# Designing an antibody Fv against a Nocardia terpenica polyketide cyclase

Target, the polyketide cyclase: MTERHRFLAASTATVVATRGNVWALWADVNGWTSWNTGIKASRLHGNFKQGSTFDLTLQGGLTAVGTIVEVSQGEGFTDETPTPFGVVRNDHRMAVFGDLVIVTHRVAADIDTAVAAEFGTGIWPGMQTGLYDSLAELVDLAGD

Starting Fv: VH: EVQLVESGGGLVQPGGSLRLSCAASGFTFGLGNQSWVRQAPGKGLEWVATISAVRGRTYYLDSVKGRFTISRDSSKNTLYLQMNSLRAEDTAVYYCAPRLSGDGTYWGQGTLVTVSS VL: DIQMTQSPSSLSASVGDRVTITCKASQNINMWPAWYQQKPGKAPKTLIYLANELETGVPSRFSGSGSGTDFTLTISSLQPEDFATYFCLQHRSRPKTFGQGTKVEIK

The two are predicted to dock like this:
């Protein structure tokens, strides 16, 4: 019934940082524009918890409403955003090893088959670059 | 024991250049950000530049952008600040710091840069 | 740019006094500032790095609190070695900005 093509990417960084600073940057949804290069604006409704929604404006001008679908306090969270072309799920995890924090961002884009080819050539390459660039900005801020 | 030793400061005329060094021991650069922070005589602290662990990206205070270059040599465990086109307002004690916040932050003792005619 | 405004700029206190220093951010930062102590002629020393997290070796008489735009460093019972200048730092965004400092002097 729902025919979708899945695009997957992950980026990982290892840096000397404090887990609490990484968490603060993730949980500050209103401030995501300081590190998430794929968005122009973001606004959390209510508290940062499972079930909470947030408004997004993407760099291309598309607006959407995302949902925080899973929170593991101090360790990670997942959000999910329906779009006109499908559903985008972002996963954020960190692990601590001594002075090091290992931060991984993953994106799964489940795109309607009818537009998957256009998405794969027109949008997806920018999303992959954005995943890496956004993680680099995040860890640069957290590692200061 | 972690130690950070800044050097390379001195008296220089406006328009001159200096290269500051920060040698680390008991600590390995490369997985953490490193920064330079300065303090003009009798004034507060001012962030100057940072080099990131990821991809070695560099960030600068607007007033020094284009004149100062932060870099590091991991094989020598040393952070650098190349300062060109120096101005009187650059006069300060310059500190290196591997992190500005977090447990285990360390500051060197600083090196004085004086820019005057 | 986010500005950090410290108050007071200076204060006089006696050993044993409770001392409170505030930093106000020009906008909501949602990340706790760091606090530093600096004695004359010396490098700054980190006291607190997550508003409430003490650096290793820092006495428990130091504490941080606050949220949003208003943050406080408290010294519960001032000791002779605590006479110094104190700075806050916002590190949420670049440029990283320090408060202008608060000098704590012996009465």
């Amino acid at each position: 019934m729902t025919e979708r093509h899945r695009f997957l990417a992950a980026s990982t960084a290892t840096v000397v940082a404090t887990r609490g600073n990484v968490w603060a940057l993730w949980a500050d949804v209103n401030g995501w524009t300081s590190w998430n290069t794929g968005i122009k604006a973001s606004r959390l409704h209510g508290n940062f918890k499972q079930g909470s929604t947030f408004d997004l404006t993407l760099q291309g001008g598309l607006t959407a409403v995302g949902t925080i679908v899973e929170v593991s306090q101090g360790e990670g969270f997942t959000d999910e955003t329906p779009t006109p072309f499908g559903v985008v799920r972002n996963d954020h995890r960190m692990a601590v090893f001594g002075d090091l924090v290992i931060v991984t961002h993953r994106v799964a884009a489940d795109i309607d088959t009818a537009v998957a080819a256009e998405f794969g050539t027109g949008i997806w390459p920018g999303m992959q670059t954005g995943l890496y660039d956004s993680l680099a900005e995040l860890v640069d801020l957290a590692g200061d | 024991e972690v130690q950070l030793v800044e050097s390379g400061g001195g008296l220089v005329q406006p328009g001159g250049s200096l290269r500051l060094s920060c040698a680390a021991s008991g600590f390995t650069f490369g997985l953490g950000n490193q920064s330079w922070v300065r303090q003009a005589p009798g004034k507060g602290l001012e962030w100057v530049a940072t080099i990131s662990a990821v991809r070695g990206r560099t960030y600068y205070l607007d007033s020094v952008k284009g004149r100062f270059t932060i870099s590091r040599d991991s094989s020598k465990n040393t952070l650098y600040l190349q300062m060109n086109s120096l101005r009187a307002e650059d006069t300060a004690v310059y500190y290196c710091a591997p992190r500005l916040s977090g447990d285990g932050t360390y500051w060197g003792q600083g090196t004085l840069v004086t820019v005057s005619s | 740019d986010i500005q950090m405004t410290q108050s007071p700029s200076s204060l006089s206190a006696s050993v044993g006094d409770r001392v409170t220093i505030t930093c106000k951010a020009s906008q909501n930062i949602n990340m706790w500032p760091a606090w530093y102590q600096q004695k004359p002629g010396k490098a700054p020393k980190t006291l607190i790095y997550l508003a409430n997290e003490l650096e290793t070796g820092v006495p428990s008489r130091f504490s941080g609190s606050g949220s949003g735009t208003d943050f406080t460093l408290t010294i519960s019972s001032l000791q002779p070695e605590d006479f110094a200048t104190y700075f806050c730092l916002q590190h949420r965004s670049r440029p990283k900005t320090f408060g202008q400092g608060t000098k704590v002097e012996i009465k």

The target site joins a strand and loop (T12 to T18), a stretch around A24, L25 and D28, and an acidic final helix and tail bearing E137, D140 and D144. Numbering runs sequentially along each chain, and residues without a heavy-chain or light-chain label are the target's. Every structure and binding outcome here is predicted, and nothing is measured. Each trial mutates the parent, the best design so far.

## 1. Heavy-chain A53→M and R57→V

Applied to the parent, these mutations are predicted to disfavor binding and are dropped. Valine cannot replace the arginine's salt bridge to E137, and methionine finds no lasting partner where alanine grazes V15. Heavy-chain R55 takes over E137, apparently without making up the loss.

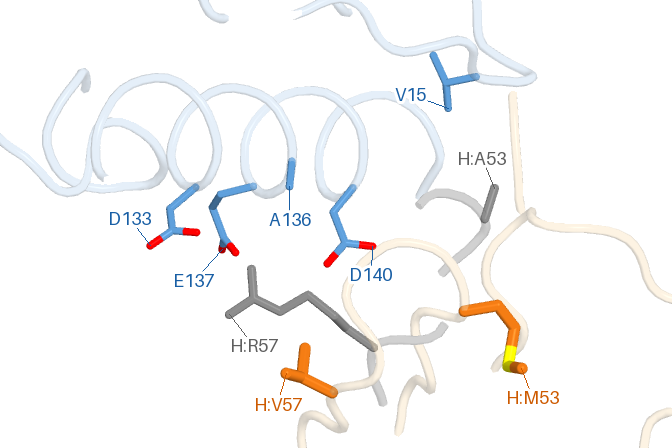
Heavy-chain R57→V and A53→M (old side chains gray, new orange), with target V15, E137 and D140 in blue. Throughout, dashed lines are the polar contacts of just the one model drawn; the text follows the consensus of the predictions, so the two can differ.

## 2. Heavy-chain G32→P and N33→K

Introduced into CDR-H1, this pair greatly impairs modelled binding and is discarded. Lysine keeps asparagine's hydrogen bond to the D140 backbone and forms a salt bridge with D144. However, proline makes no stable contact, the binder shifts, and heavy-chain L31 loses its backbone hydrogen bond with V16. Proline's rigidity or lysine's length may be responsible.

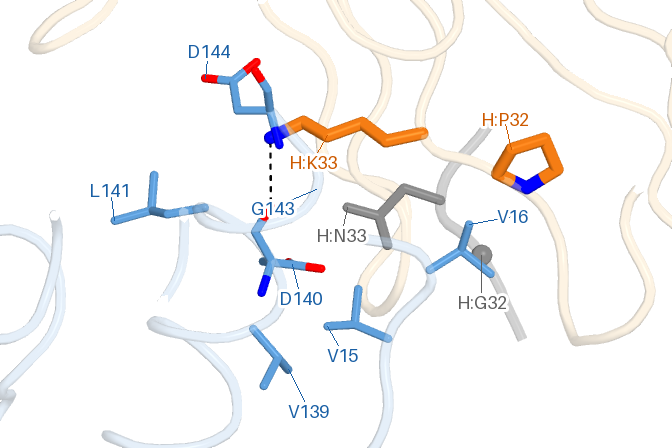
Heavy-chain N33→K and G32→P, with target V16, D140 and D144.

## 3. Heavy-chain L31→N and D103→G

These mutations leave the predicted interaction about as strong as before, so the parent stays. Leucine's backbone hydrogen bond with V16 and packing against target L100 give way to a glancing contact with V16. Glycine, like aspartate, only brushes T18. The lost contacts appear dispensable here.

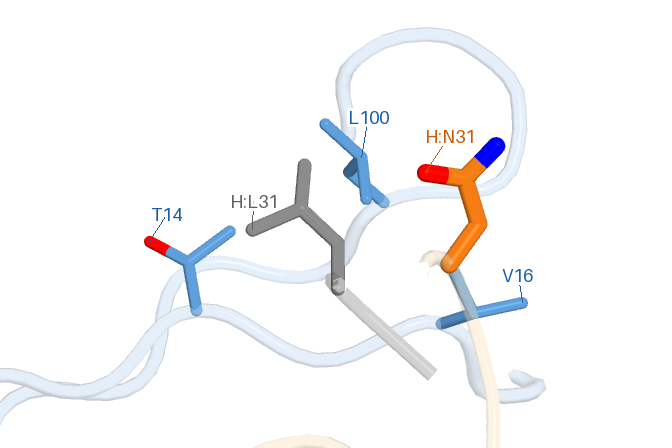
Heavy-chain L31→N, with target T14, V16 and L100.

## 4. Heavy-chain G32→Y and V54→Y

This mutant is expected to bind more avidly and becomes the parent. Heavy-chain Y32 rests against V16, which glycine hardly reaches. Heavy-chain Y54 keeps valine's contacts with A136 and V139, extends to A13 and V15, and hydrogen-bonds to the T12 backbone. Large rings plausibly cover this nonpolar surface better, though their separate contributions are unknown.

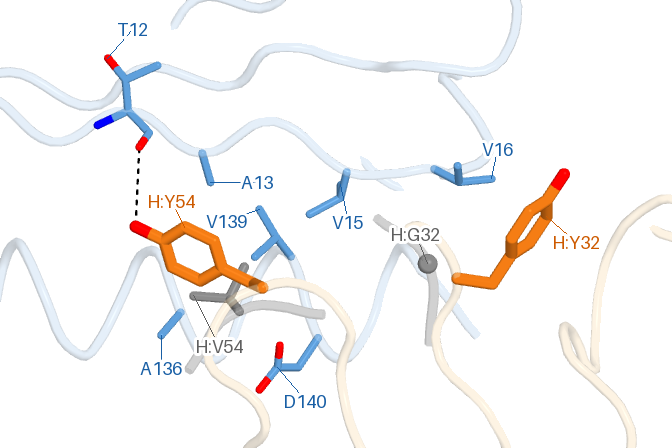
Heavy-chain V54→Y and G32→Y, with target T12, A13, V15, V16, A136 and V139.

## 5. Heavy-chain S52→T; light-chain M31→V, W32→F and K96→R

Together these mutations favor predicted binding and are carried forward. Threonine preserves serine's hydrogen bond to D140. Valine gives up most of methionine's packing, while phenylalanine settles against A24, L25 and D28, where tryptophan has no steady contact. Arginine keeps lysine's salt bridge with D144, and its broader head group also hydrogen-bonds to the L141 backbone.

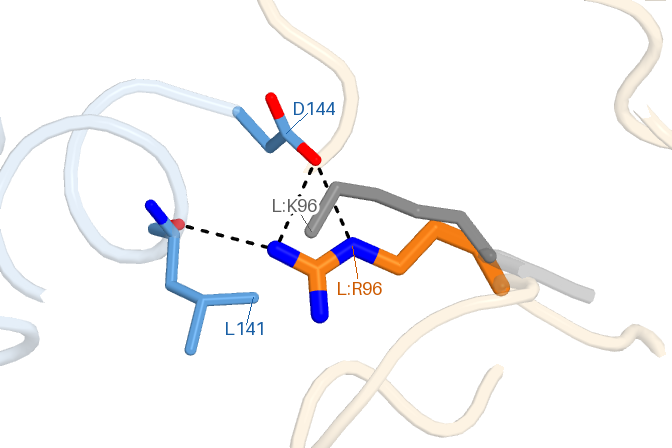
Light-chain K96→R, with target L141 and D144.

## 6. Heavy-chain L100→I; light-chain P33→L

In this binder, the pair improves computed binding and is kept. Heavy-chain position 100 only skims D144 either way, and light-chain position 33 has no stable target contact, so direct contacts do not explain the gain. The loops may settle differently: new hydrogen bonds join the heavy-chain S101 backbone to N21 and heavy-chain D103 to T18.

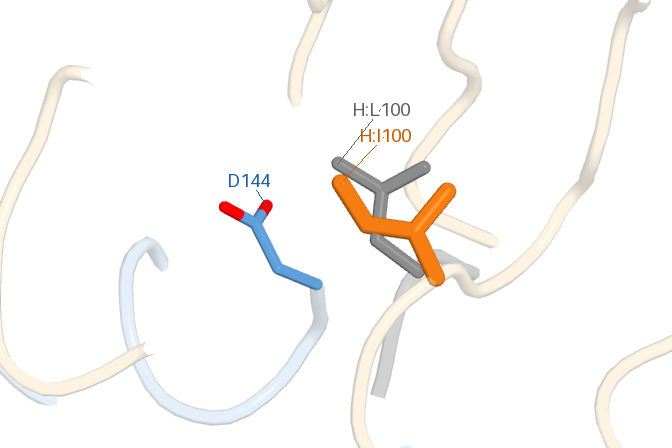
Heavy-chain L100→I, with target D144.

## 7. Heavy-chain R55→G and I100→L; light-chain F32→W and R96→K

Relative to the parent, these mutations make the predicted interaction much weaker, and none is kept. Glycine removes arginine's packing against A136, while leucine still only grazes D144. Tryptophan covers N21 instead of D28, and lysine retains the D144 salt bridge but loses the hydrogen bond to L141.

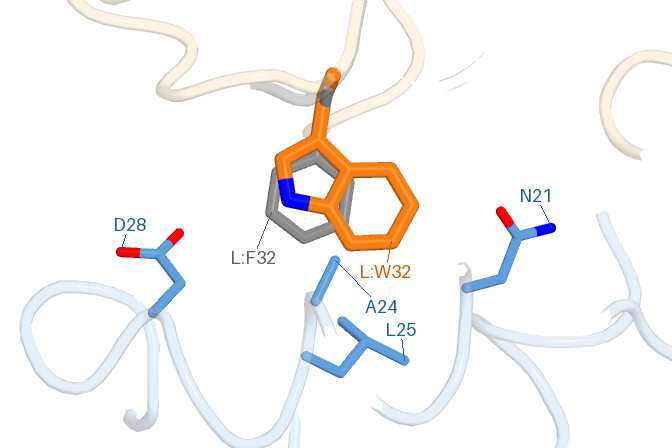
Light-chain F32→W, with target N21, A24, L25 and D28.

## 8. Light-chain F32→W and R96→K

This mutant is expected to bind less avidly than the parent, which stays. Tryptophan packs against N21, A24 and L25 and hydrogen-bonds to D28, but lysine again misses the L141 backbone. The milder loss than in trial 7 suggests that heavy-chain R55, heavy-chain I100 or both also contribute.

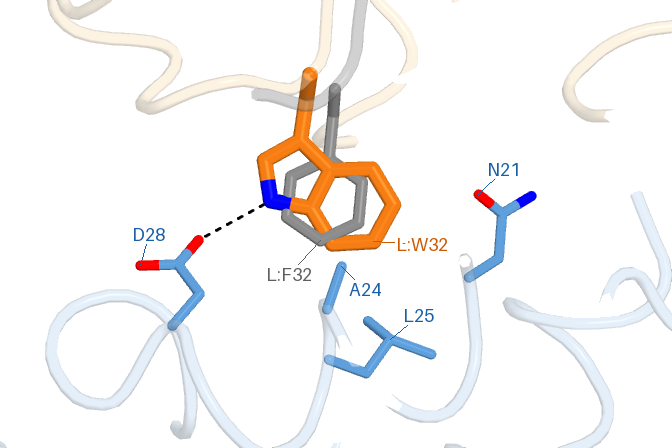
Light-chain F32→W, with target N21, A24, L25 and D28.

## 9. Heavy-chain N33→L and T52→K; light-chain N30→H and R94→A

This set strongly disfavors modelled binding and is dropped. Leucine and alanine remove polar links to the D140 backbone and to D144. Histidine touches D28 without asparagine's hydrogen bond. Lysine trades threonine's bond to the D140 side chain for bonds to the D140 and D144 backbones, which apparently cannot compensate.

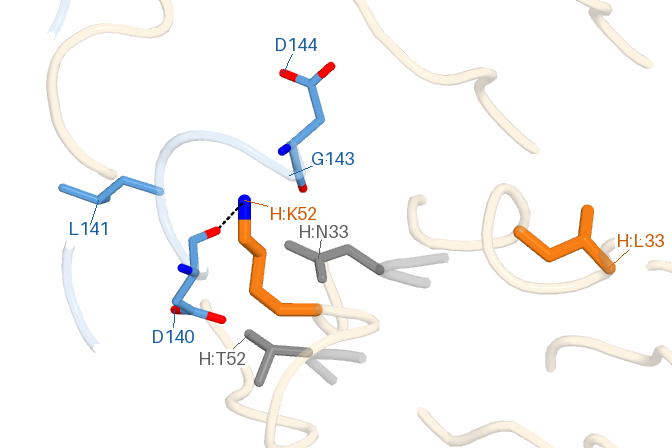
Heavy-chain T52→K and N33→L, with target D140, G143 and D144.

## 10. Heavy-chain T52→I; light-chain F32→I

Introduced together, these mutations severely impair predicted binding, so the parent stands. Lacking a hydroxyl, heavy-chain I52 touches D140 without hydrogen-bonding. Light-chain I32 reaches only A24, whereas the ring also spans L25 and D28. Heavy-chain Y54 loses its packing against V15, A136 and V139 as well.

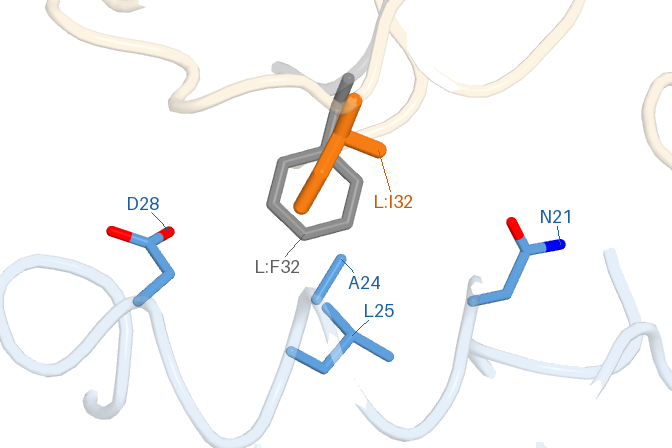
Light-chain F32→I, with target A24, L25 and D28.

## 11. Light-chain R94→N and R96→T

These CDR-L3 mutations make the computed interaction far weaker and are discarded. Both arginines form salt bridges with D144, and they hydrogen-bond to the backbone at D140 and L141, respectively. The short, neutral replacements do neither, suggesting that this acidic end of the target needs positive charge with reach.

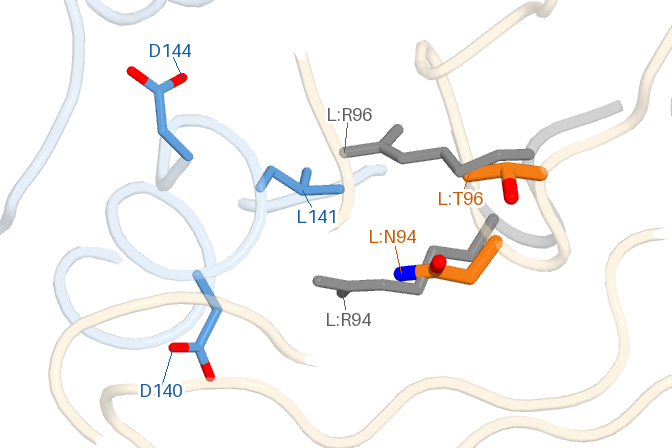
Light-chain R94→N and R96→T, with target D140, L141 and D144.

## 12. Heavy-chain T52→V; light-chain R92→N

The mutant is predicted to bind less avidly than the parent and is not kept. Valine resembles threonine in shape and still touches D140, but cannot hydrogen-bond to it. Asparagine gives up arginine's salt bridge with D28. Either lost polar link could explain the decline.

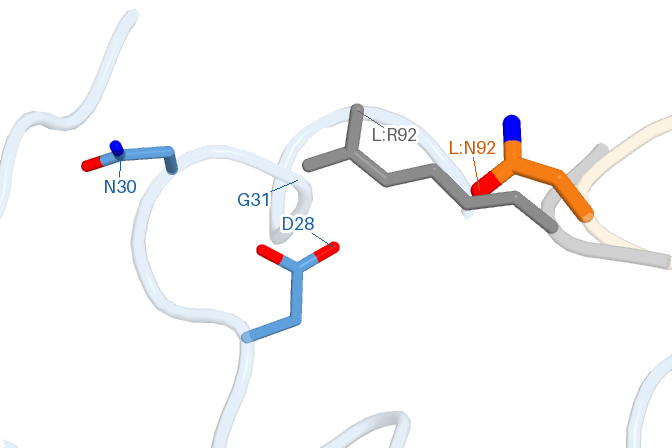
Light-chain R92→N, with target D28, N30 and G31.

## 13. Light-chain F32→R, L50→F, H91→K and R92→Q

Applied to the parent, this set heavily disfavors predicted binding and is dropped. Arginine hydrogen-bonds to N21 and the L141 backbone but loses the ring's packing against D28. Glutamine replaces the D28 salt bridge with hydrogen bonds to D28 and the A24 backbone. The new phenylalanine adds contact with N21, and lysine reaches D144. Meanwhile CDR-H3 loses hydrogen bonds to T18 and N21, so the new contacts may displace more useful ones.

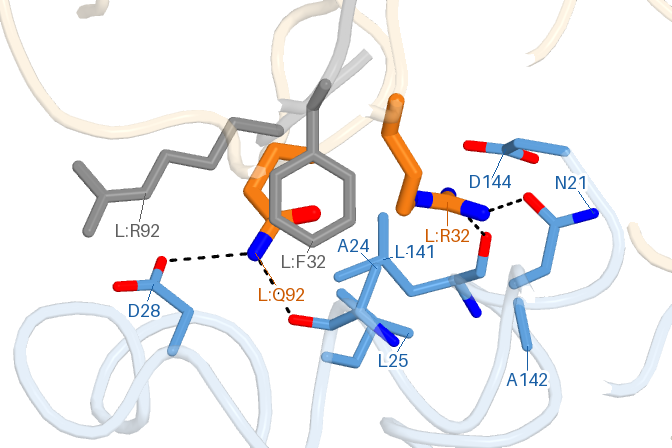
Light-chain F32→R and R92→Q, with target N21, A24, D28 and L141.

## 14. Heavy-chain N33→L, R55→K and R57→N; light-chain R94→S

In this binder, these mutations greatly impair modelled binding, and the parent remains. Lysine picks up the E137 salt bridge that heavy-chain N57 cannot make. Leucine keeps only the G143 contact, and serine has no lasting partner. As in trial 9, lost polar links to D140 and D144 are a likely cause.

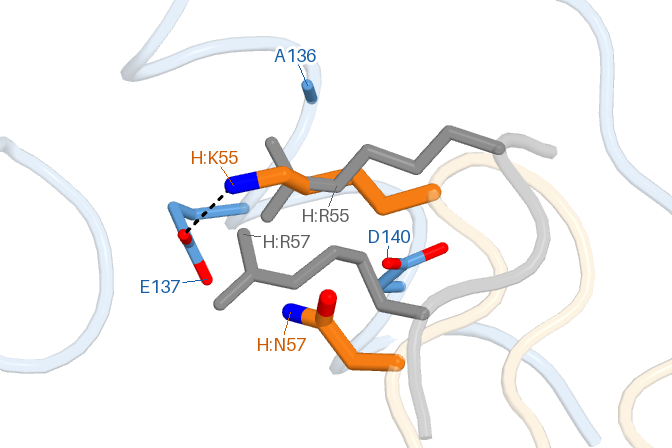
Heavy-chain R55→K and R57→N, with target A136, E137 and D140.

## 15. Heavy-chain Y59→F and R99→P

Relative to the parent, this pair weakens the predicted interaction and is discarded. Phenylalanine loses only tyrosine's faint contacts with E137 and D140. Proline removes arginine's hydrogen bond to T18 and most of its contact with D144. It may also distort CDR-H3, since heavy-chain S101 loses backbone hydrogen bonds with N21 and D144.

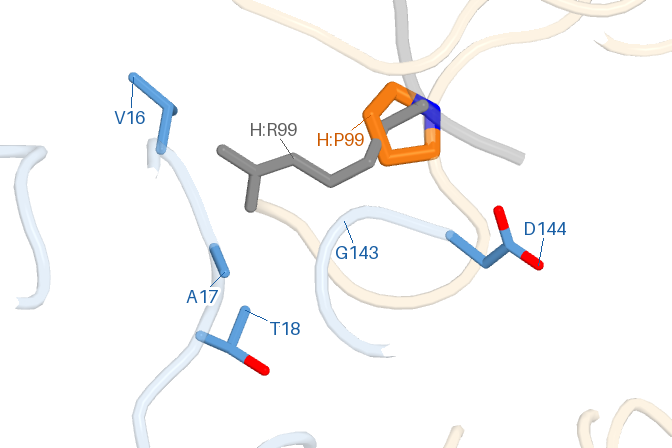
Heavy-chain R99→P, with target T18, G143 and D144.

## 16. Heavy-chain Y32→H, R55→K and G102→Q; light-chain L50→V

This mutant is expected to bind far less avidly and is not kept. Histidine retains the V16 contact, lysine retains A136, and valine touches N21 instead of G20. Where glycine only skims the target, glutamine hydrogen-bonds to A17, R19 and D99. It may crowd its own loop, as heavy-chain R99 lets go of T18 and D144.

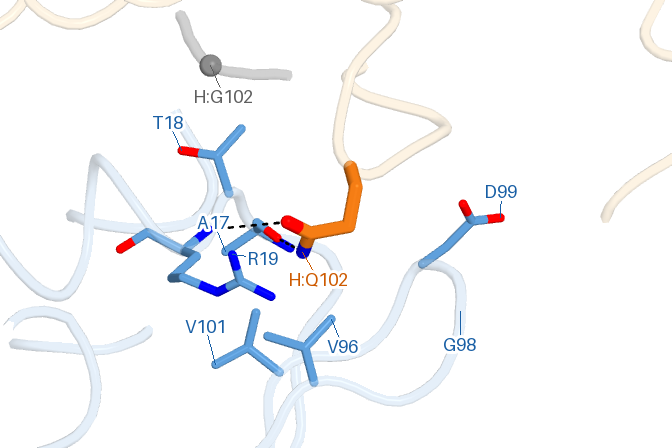
Heavy-chain G102→Q, with the old binder overlaid on the new pose and target A17, T18, R19 and D99.

## The best design and what the target wants

The best design comes from trial 6: VH: EVQLVESGGGLVQPGGSLRLSCAASGFTFGLYNQSWVRQAPGKGLEWVATITAYRGRTYYLDSVKGRFTISRDSSKNTLYLQMNSLRAEDTAVYYCAPRISGDGTYWGQGTLVTVSS VL: DIQMTQSPSSLSASVGDRVTITCKASQNINVFLAWYQQKPGKAPKTLIYLANELETGVPSRFSGSGSGTDFTLTISSLQPEDFATYFCLQHRSRPRTFGQGTKVEIK

It carries heavy-chain G32→Y, S52→T, V54→Y and L100→I, plus light-chain M31→V, W32→F, P33→L and K96→R. Its interface is confidently modelled, and its predicted binding is far better than the starting design's.

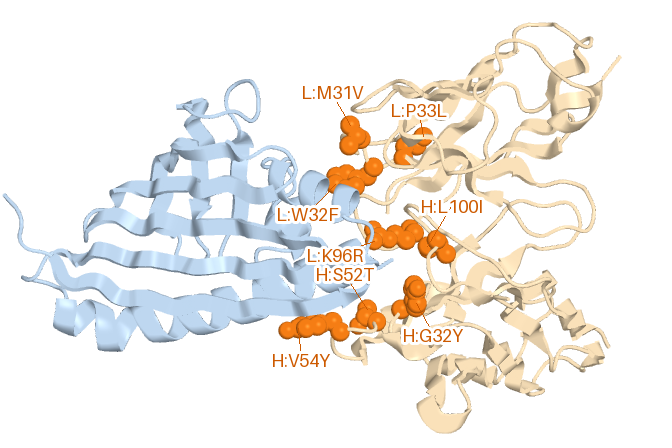
The final complex, with the target pale blue, the binder pale orange and side chains changed from the start as orange spheres.

Because mutations come in groups, preferences at single positions are inferences. The predictions favor aromatic rings on the nonpolar patches: heavy-chain Y32 on V16, heavy-chain Y54 across A13, V15, A136 and V139, and light-chain F32 on A24 and L25.

They also favor long, positive side chains opposite the acids, with light-chain R94 and R96 at D144, light-chain R92 at D28 and heavy-chain R57 at E137. Around D140 they prefer compact hydrogen-bond donors, namely heavy-chain N33 and a hydroxyl at heavy-chain position 52. Heavy-chain R99, S101 and D103 complete the interface with hydrogen bonds at T18 and N21.

The predictions disfavor shortening those arginines, replacing the donors with hydrophobic residues, and placing proline at heavy-chain position 32 or 99. They also weigh against larger side chains that gain contacts while CDR-H3 loses its existing hydrogen bonds.